Substitutions in a minibinder against an aldo/keto reductase family protein

The target is an aldo/keto reductase family protein from the Terrabacteria group.

Target sequence: MDHVSLGRTGVKVSPLCLGAMNFGAWANADHDDSIRTIHRALDAGINFIDTADVYSRGESEEIVGKALAGGRRDDVVLATKAHGSMGEDPNMRGNSRRWLVREVENSLRRLGTDHIDLYQIHRPDPDTHIDETLAALTDLIRGGGRKCGPSGPSGPRCRSSIPPQRTTSASWTRSNHWWNWPTMPG

Starting binder: VPFKNWLVYLYTVYDDDGEKMVQFSARRLDDFDDGPDYLSEPFPYSDDDDDSFEEVIRIAKEFLESL

Predicted complex (target, then binder):
Amino acid sequence: MDHVSLGRTGVKVSPLCLGAMNFGAWANADHDDSIRTIHRALDAGINFIDTADVYSRGESEEIVGKALAGGRRDDVVLATKAHGSMGEDPNMRGNSRRWLVREVENSLRRLGTDHIDLYQIHRPDPDTHIDETLAALTDLIRGGGRKCGPSGPSGPRCRSSIPPQRTTSASWTRSNHWWNWPTMPG
Amino acid sequence: VPFKNWLVYLYTVYDDDGEKMVQFSARRLDDFDDGPDYLSEPFPYSDDDDDSFEEVIRIAKEFLESL
């Protein structure tokens, strides 16, 4: 299977991407069944998976995380998204810096990984100026430039690093299906 | 610089009887329009039938090559 460039990031992906929208209780509560589907896609040469925090209210990310555990994570270009409501608190949604910085950490925990290759804005947010959203995404890129090695002791500073820069740069240029919503620039 | 490559998304979907299916959508990597440029018919799929999954992958690859 030939690979293609993911925008202008230098990252190579399979032209086939596995969408994870229907993993989880909204459609399929059987985690093992979804994990088998993920593994078959990877074995067929797919290296690109797309999920979102809102898919089955975090369960899709947890299923993807389980499927990539045991050494598969490094072979996958992993995309996820934020915007949709994750709870009753009115602040657990949207595209504010406050929410995105917090929700990326929640996504990392659910996915069981220390990095996201592509972090996307799922939908436009009329209550947040685009400059705030873009600044937050830029800071997520810059904060992900260092990682603690698995073989050494890690200080609190290593744990505070944001995952790789690719997540933020790629997310605003590649995920703009929702970014190009009629009420948003670009 | 425009990007001319396509990305095909594979999704599990479920019919009215709850049986697992697979569906494709396609989007240009350099295109920022709303929605996918193409959406396939759903295809039957079974985890217990390796030929079923390989057939879905074959169809998806043929679709990609037709773009």

All structures and outcomes here come from model predictions, and none from experiment.

Checked in silico, Asp31Tyr looks like a wash against the starting design, which remains the reference, the best design so far. Neither side chain at this binder loop position makes steady contact with the target. The pose shifts, and the binder's first strand loses contacts with target Pro15 and Cys17, at no apparent net cost.

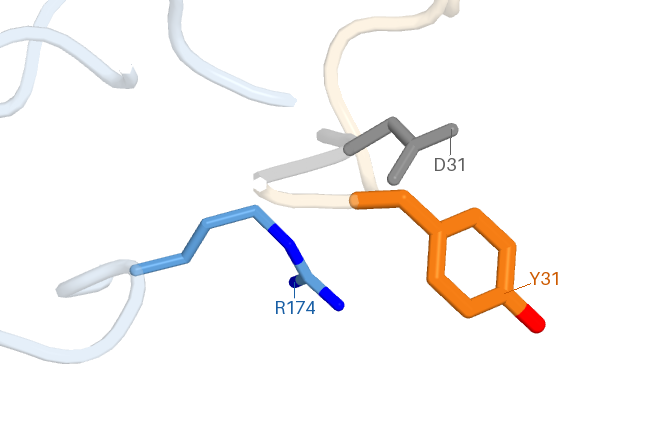
Asp31Tyr near target Arg174, with the old binder laid onto the new pose, the old side chain gray, the new one orange and the target blue. Throughout, dashed lines are the polar contacts of just the one model drawn; only those that persist from model to model count as bonds in the text.

If Val8Lys were made, binding would probably be about the same. Val8, in the first strand, rests against target Leu16 and forms backbone hydrogen bonds with Pro15 and Cys17. Lysine keeps only the Cys17 pairing, and binder Leu7 loses its packing as the pose moves. Strand pairing uses the main chain, which may explain why such a different side chain is tolerated.

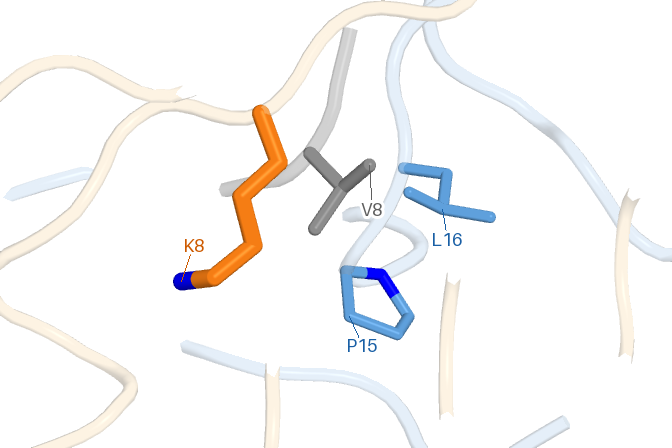
Val8Lys with target Pro15 and Leu16.

For Phe32Thr, the predicted effect on binding is neutral. The binder settles a little differently, but neither the ring nor the small polar threonine holds a contact from this loop, so there is little to lose.

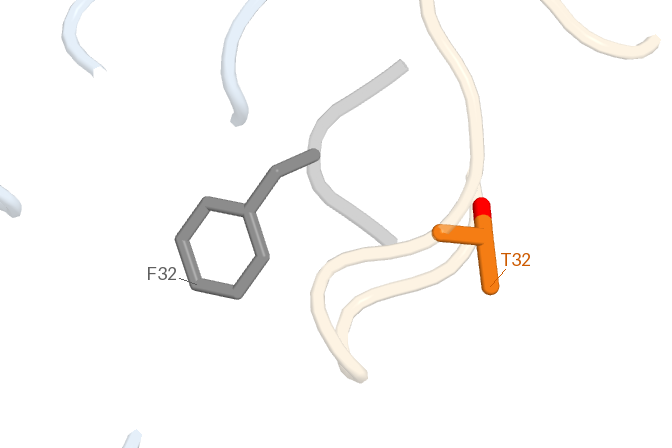
Phe32Thr, with the old binder laid onto the new pose and no target residue close enough to draw.

Swapping in Phe32His is expected to leave an equally good binder. Histidine also finds no steady partner. In the shifted pose, binder Tyr9 gains target Met184 while Leu7 loses Pro15, an exchange that brings no evident advantage.

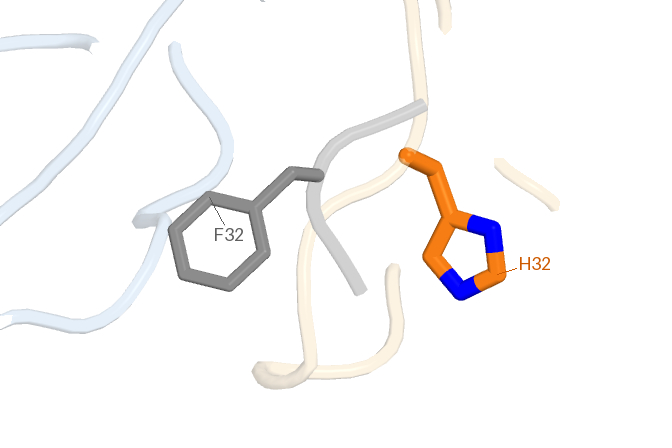
Phe32His, with the old binder laid onto the new pose and no target residue within drawing range.

Against the target, the Asp47Tyr mutant is predicted to perform on par with the reference. This loop aspartate forms a salt bridge with target Arg36 and a backbone hydrogen bond to Arg40, but also lies near the negative Asp33. Tyrosine keeps none of these interactions. Losing an attraction and a repulsion together may roughly cancel out.

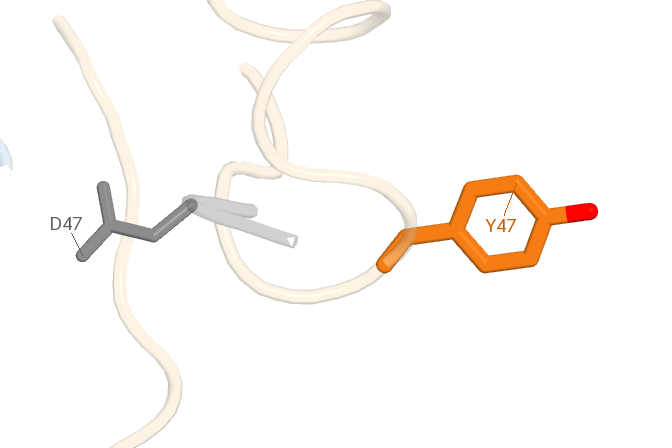
Asp47Tyr, with the old binder laid onto the new pose and no target residue near enough to show.

In silico, Tyr45Thr makes little difference. The loop tyrosine only grazes target Thr37 and Arg40, and threonine has no steady contact, although binder Phe53 now reaches Thr37. The ring seems dispensable in this setting. The reference is still the starting design.

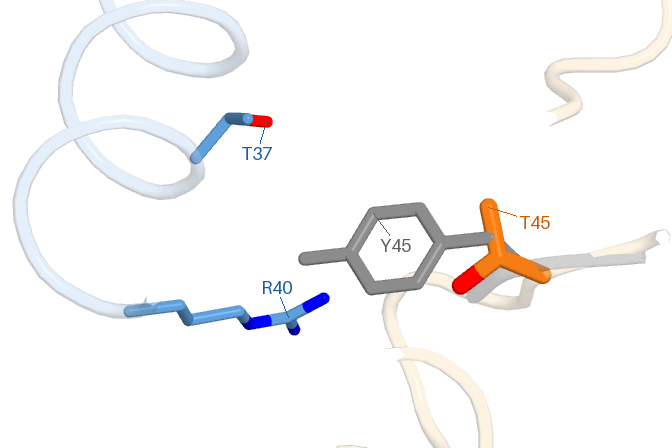
Tyr45Thr with target Thr37 and Arg40.

If Phe53Met were made, binding would probably be greatly improved. Phe53, on the binder's helix, lies against Arg40 and Ala41 of a target helix. Methionine keeps Ala41, the pose shifts, and binder Asp47 now packs against Arg36 and Thr37 and hydrogen bonds to Thr37. My reading is that a slim, flexible hydrophobic chain fits this surface better than a rigid ring, letting the nearby loop settle in. This mutant becomes the reference.

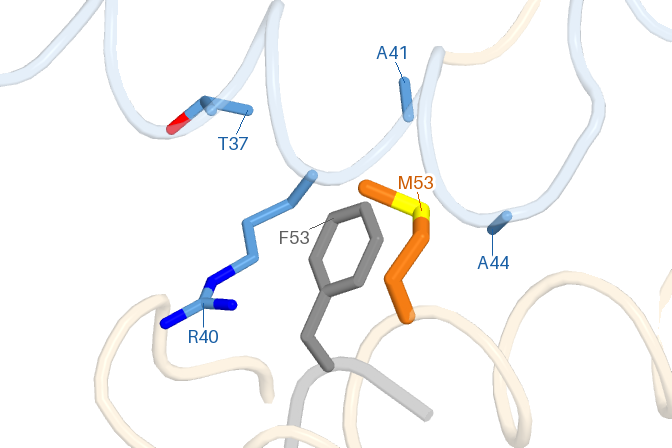
Phe53Met with target Thr37, Arg40, Ala41 and Ala44.

The computed effect of Tyr14Asn on binding is unfavorable. From the first strand, Tyr14 both packs against and hydrogen bonds to Asn28 in a target loop, whereas asparagine just brushes Ala27. The pose also moves, separating binder Leu7 from target Phe48 and breaking the Val8 backbone bond to Pro15. Asparagine can hydrogen bond, but it probably lacks the reach and surface needed here.

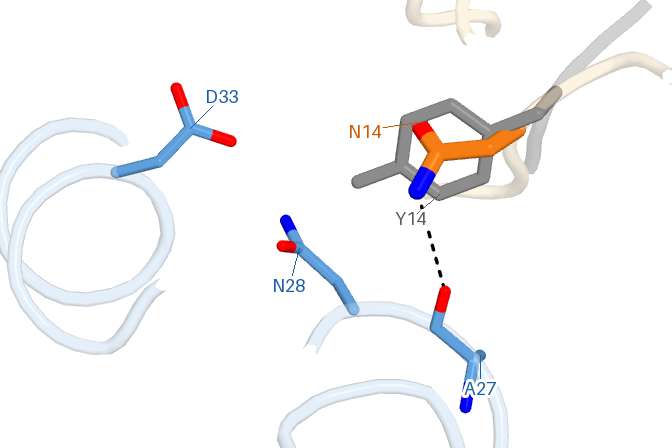
Tyr14Asn with target Ala27, Asn28 and Asp33.

Swapping in Arg27Val should leave predicted binding much as it is. In the reference, this arginine on the binder's second strand leans on target Trp178. Valine gives up that contact and the pose shifts, which suggests the contact contributes little.

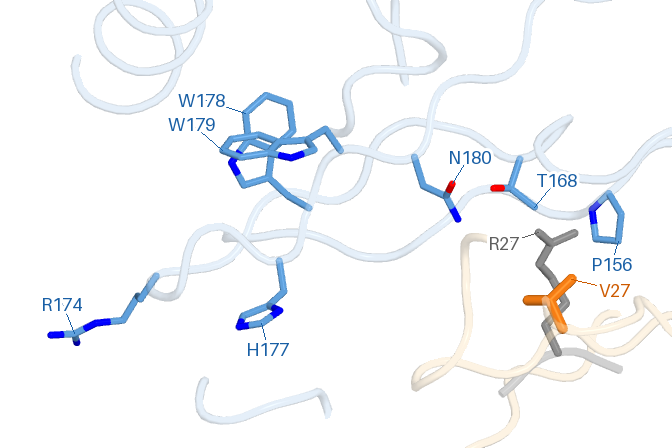
Arg27Val with nearby target residues including Arg174, His177, Trp178 and Trp179.

The Tyr45Phe mutant is predicted to perform worse than the reference. Phenylalanine actually packs against target Thr37, which tyrosine only skims, so the contacts do not explain the loss. The missing hydroxyl may matter, since the tolerated threonine also has one, though threonine was tried before Met53 was in place.

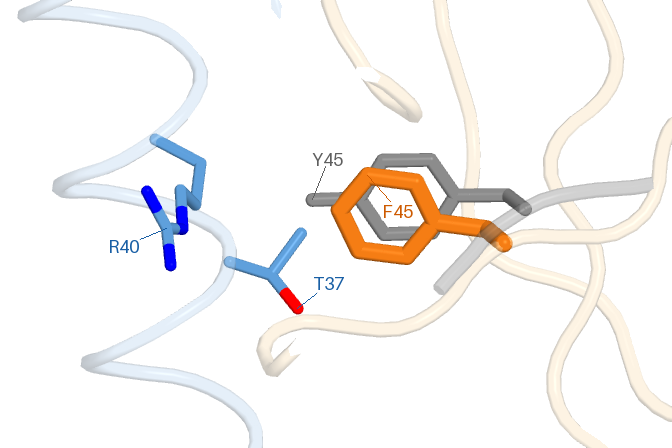
Tyr45Phe with target Thr37 and Arg40.

Checked in silico, Tyr9Lys looks like an upgrade. Tyr9, in the first strand, lies across target Cys17 and Asp50. Lysine preserves that packing and adds a salt bridge to the same aspartate, which plausibly outweighs having target Lys81 nearby. As the pose adjusts, binder Tyr45 gains target Thr37 and binder Lys61 gains Leu16, while contacts with target Phe48, Pro15 and Ala44 are lost. Lys9 joins Met53 in the new reference.

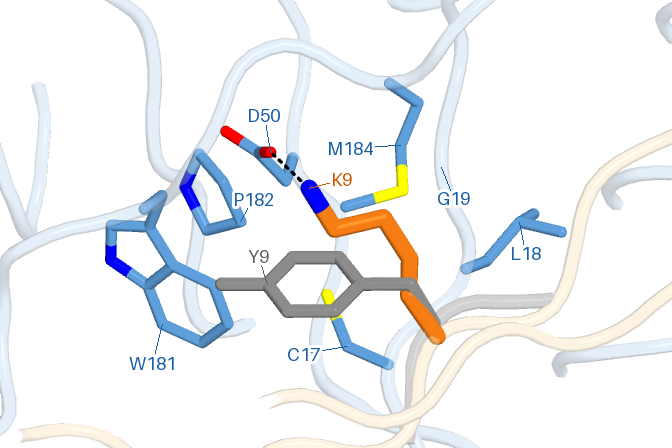
Tyr9Lys with nearby target residues including Cys17, Leu18, Gly19 and Asp50.

If Tyr45Trp were made, binding would probably be compromised. Tryptophan extends the packing from target Thr37 to Arg40, and in the shifted pose binder Phe3 and Met53 pick up hydrophobic contacts. However, binder Asp47 loses its packing on Arg36 and Thr37 and its hydrogen bond to Thr37. The bulky ring may disturb that arrangement, and like phenylalanine it has no hydroxyl.

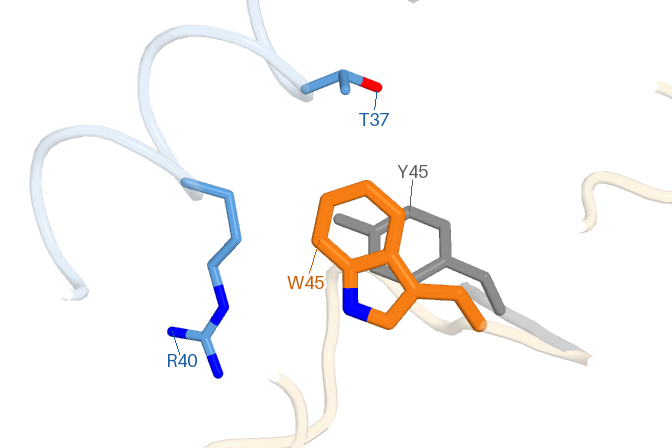
Tyr45Trp with target Thr37 and Arg40.

For Lys20Arg, the predicted effect on binding is strongly unfavorable. From the second strand, Lys20 forms a salt bridge with target Asp33 and a hydrogen bond to Thr37. Arginine keeps the salt bridge but loses the hydrogen bond, and the pose shifts, pulling binder Tyr45 off Thr37 and Lys61 off Leu16. Charge alone is apparently not enough: lysine's compact amino group seems to serve both partners in a way the broad guanidinium cannot.

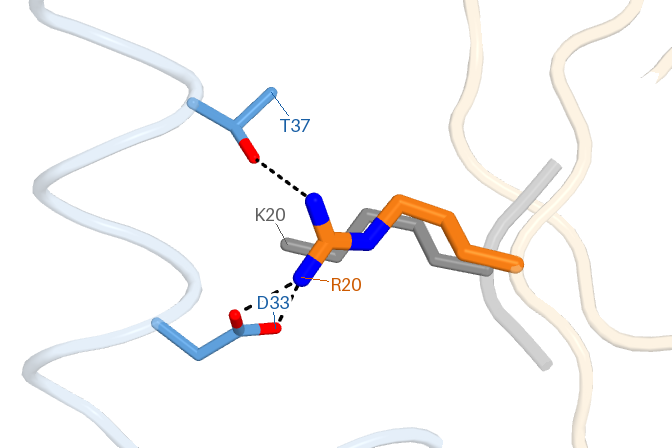
Lys20Arg with target Asp33 and Thr37.

Swapping in Leu7Val is expected to leave a weaker binder. Both side chains make only glancing contact with target Cys17 from the first strand, so the direct contacts offer no explanation. The pose moves and binder Tyr45 loses Thr37, hinting that leucine helps indirectly by positioning the binder.

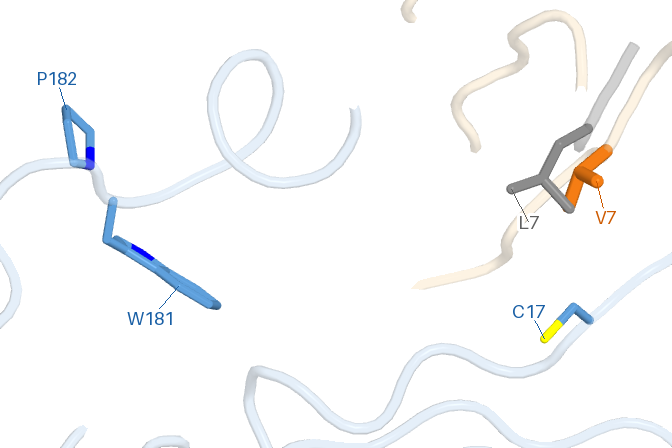
Leu7Val with target Cys17, Trp181 and Pro182.

Against the target, the Arg27Asn mutant is modelled as level with the reference. Arg27 has no steady partner in the current pose. Asparagine touches target His177, and a shift brings binder Leu7 against Trp178. As with valine, changing contacts along this target loop seems to count for little, and the substitution is not kept.

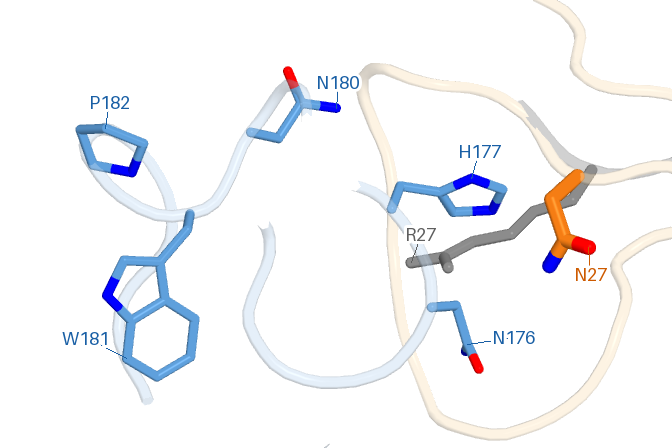
Arg27Asn with nearby target residues including Asn176, His177 and Asn180.

The best design overall is Tyr9Lys/Phe53Met, predicted to bind far better than the start, with a confidently modelled interface.

Final binder: VPFKNWLVKLYTVYDDDGEKMVQFSARRLDDFDDGPDYLSEPFPYSDDDDDSMEEVIRIAKEFLESL

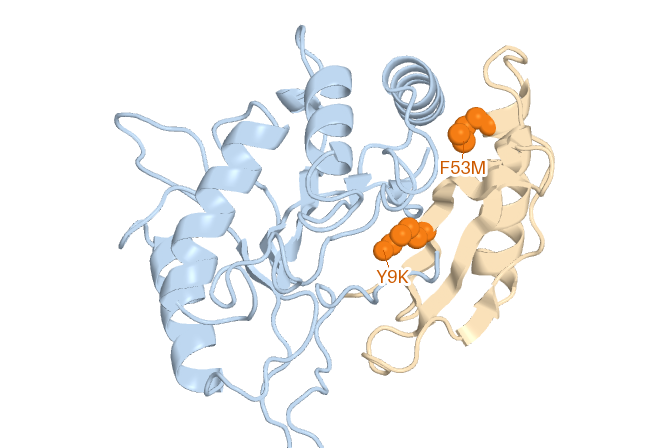
The final complex, with the target pale blue, the binder pale orange and the side chains that differ from the start as orange spheres.

The predictions favor a binder whose first strand pairs with the target backbone, through Val8 and Leu10, at Cys17 and Gly19. Along that strand they favor lysine at position 9, to meet target Asp50, and tyrosine at 14, long enough to pack against and hydrogen bond to target Asn28. Leucine is preferred to valine at 7, for reasons that remain unclear.

Facing the target helix, the predictions favor lysine at binder position 20, linking Asp33 and Thr37, and flexible methionine over phenylalanine at 53, against Arg40 and Ala41. Tyr45 and Asp47 meet target Thr37 in the final model, although each could be replaced in the starting design without predicted loss. Binder Asp50 forms a salt bridge with target Arg40, and the binder's helix covers target Leu16, but substitutions do not test those contacts.

The changes to avoid are arginine at 20, a short side chain such as asparagine at 14, and phenylalanine or tryptophan at 45. Binder positions 8, 27, 31 and 32 tolerate the substitutions tried but gain nothing from them. Overall, the predictions reward side chains whose shape and charge suit a particular target partner more than they reward extra bulk or contact.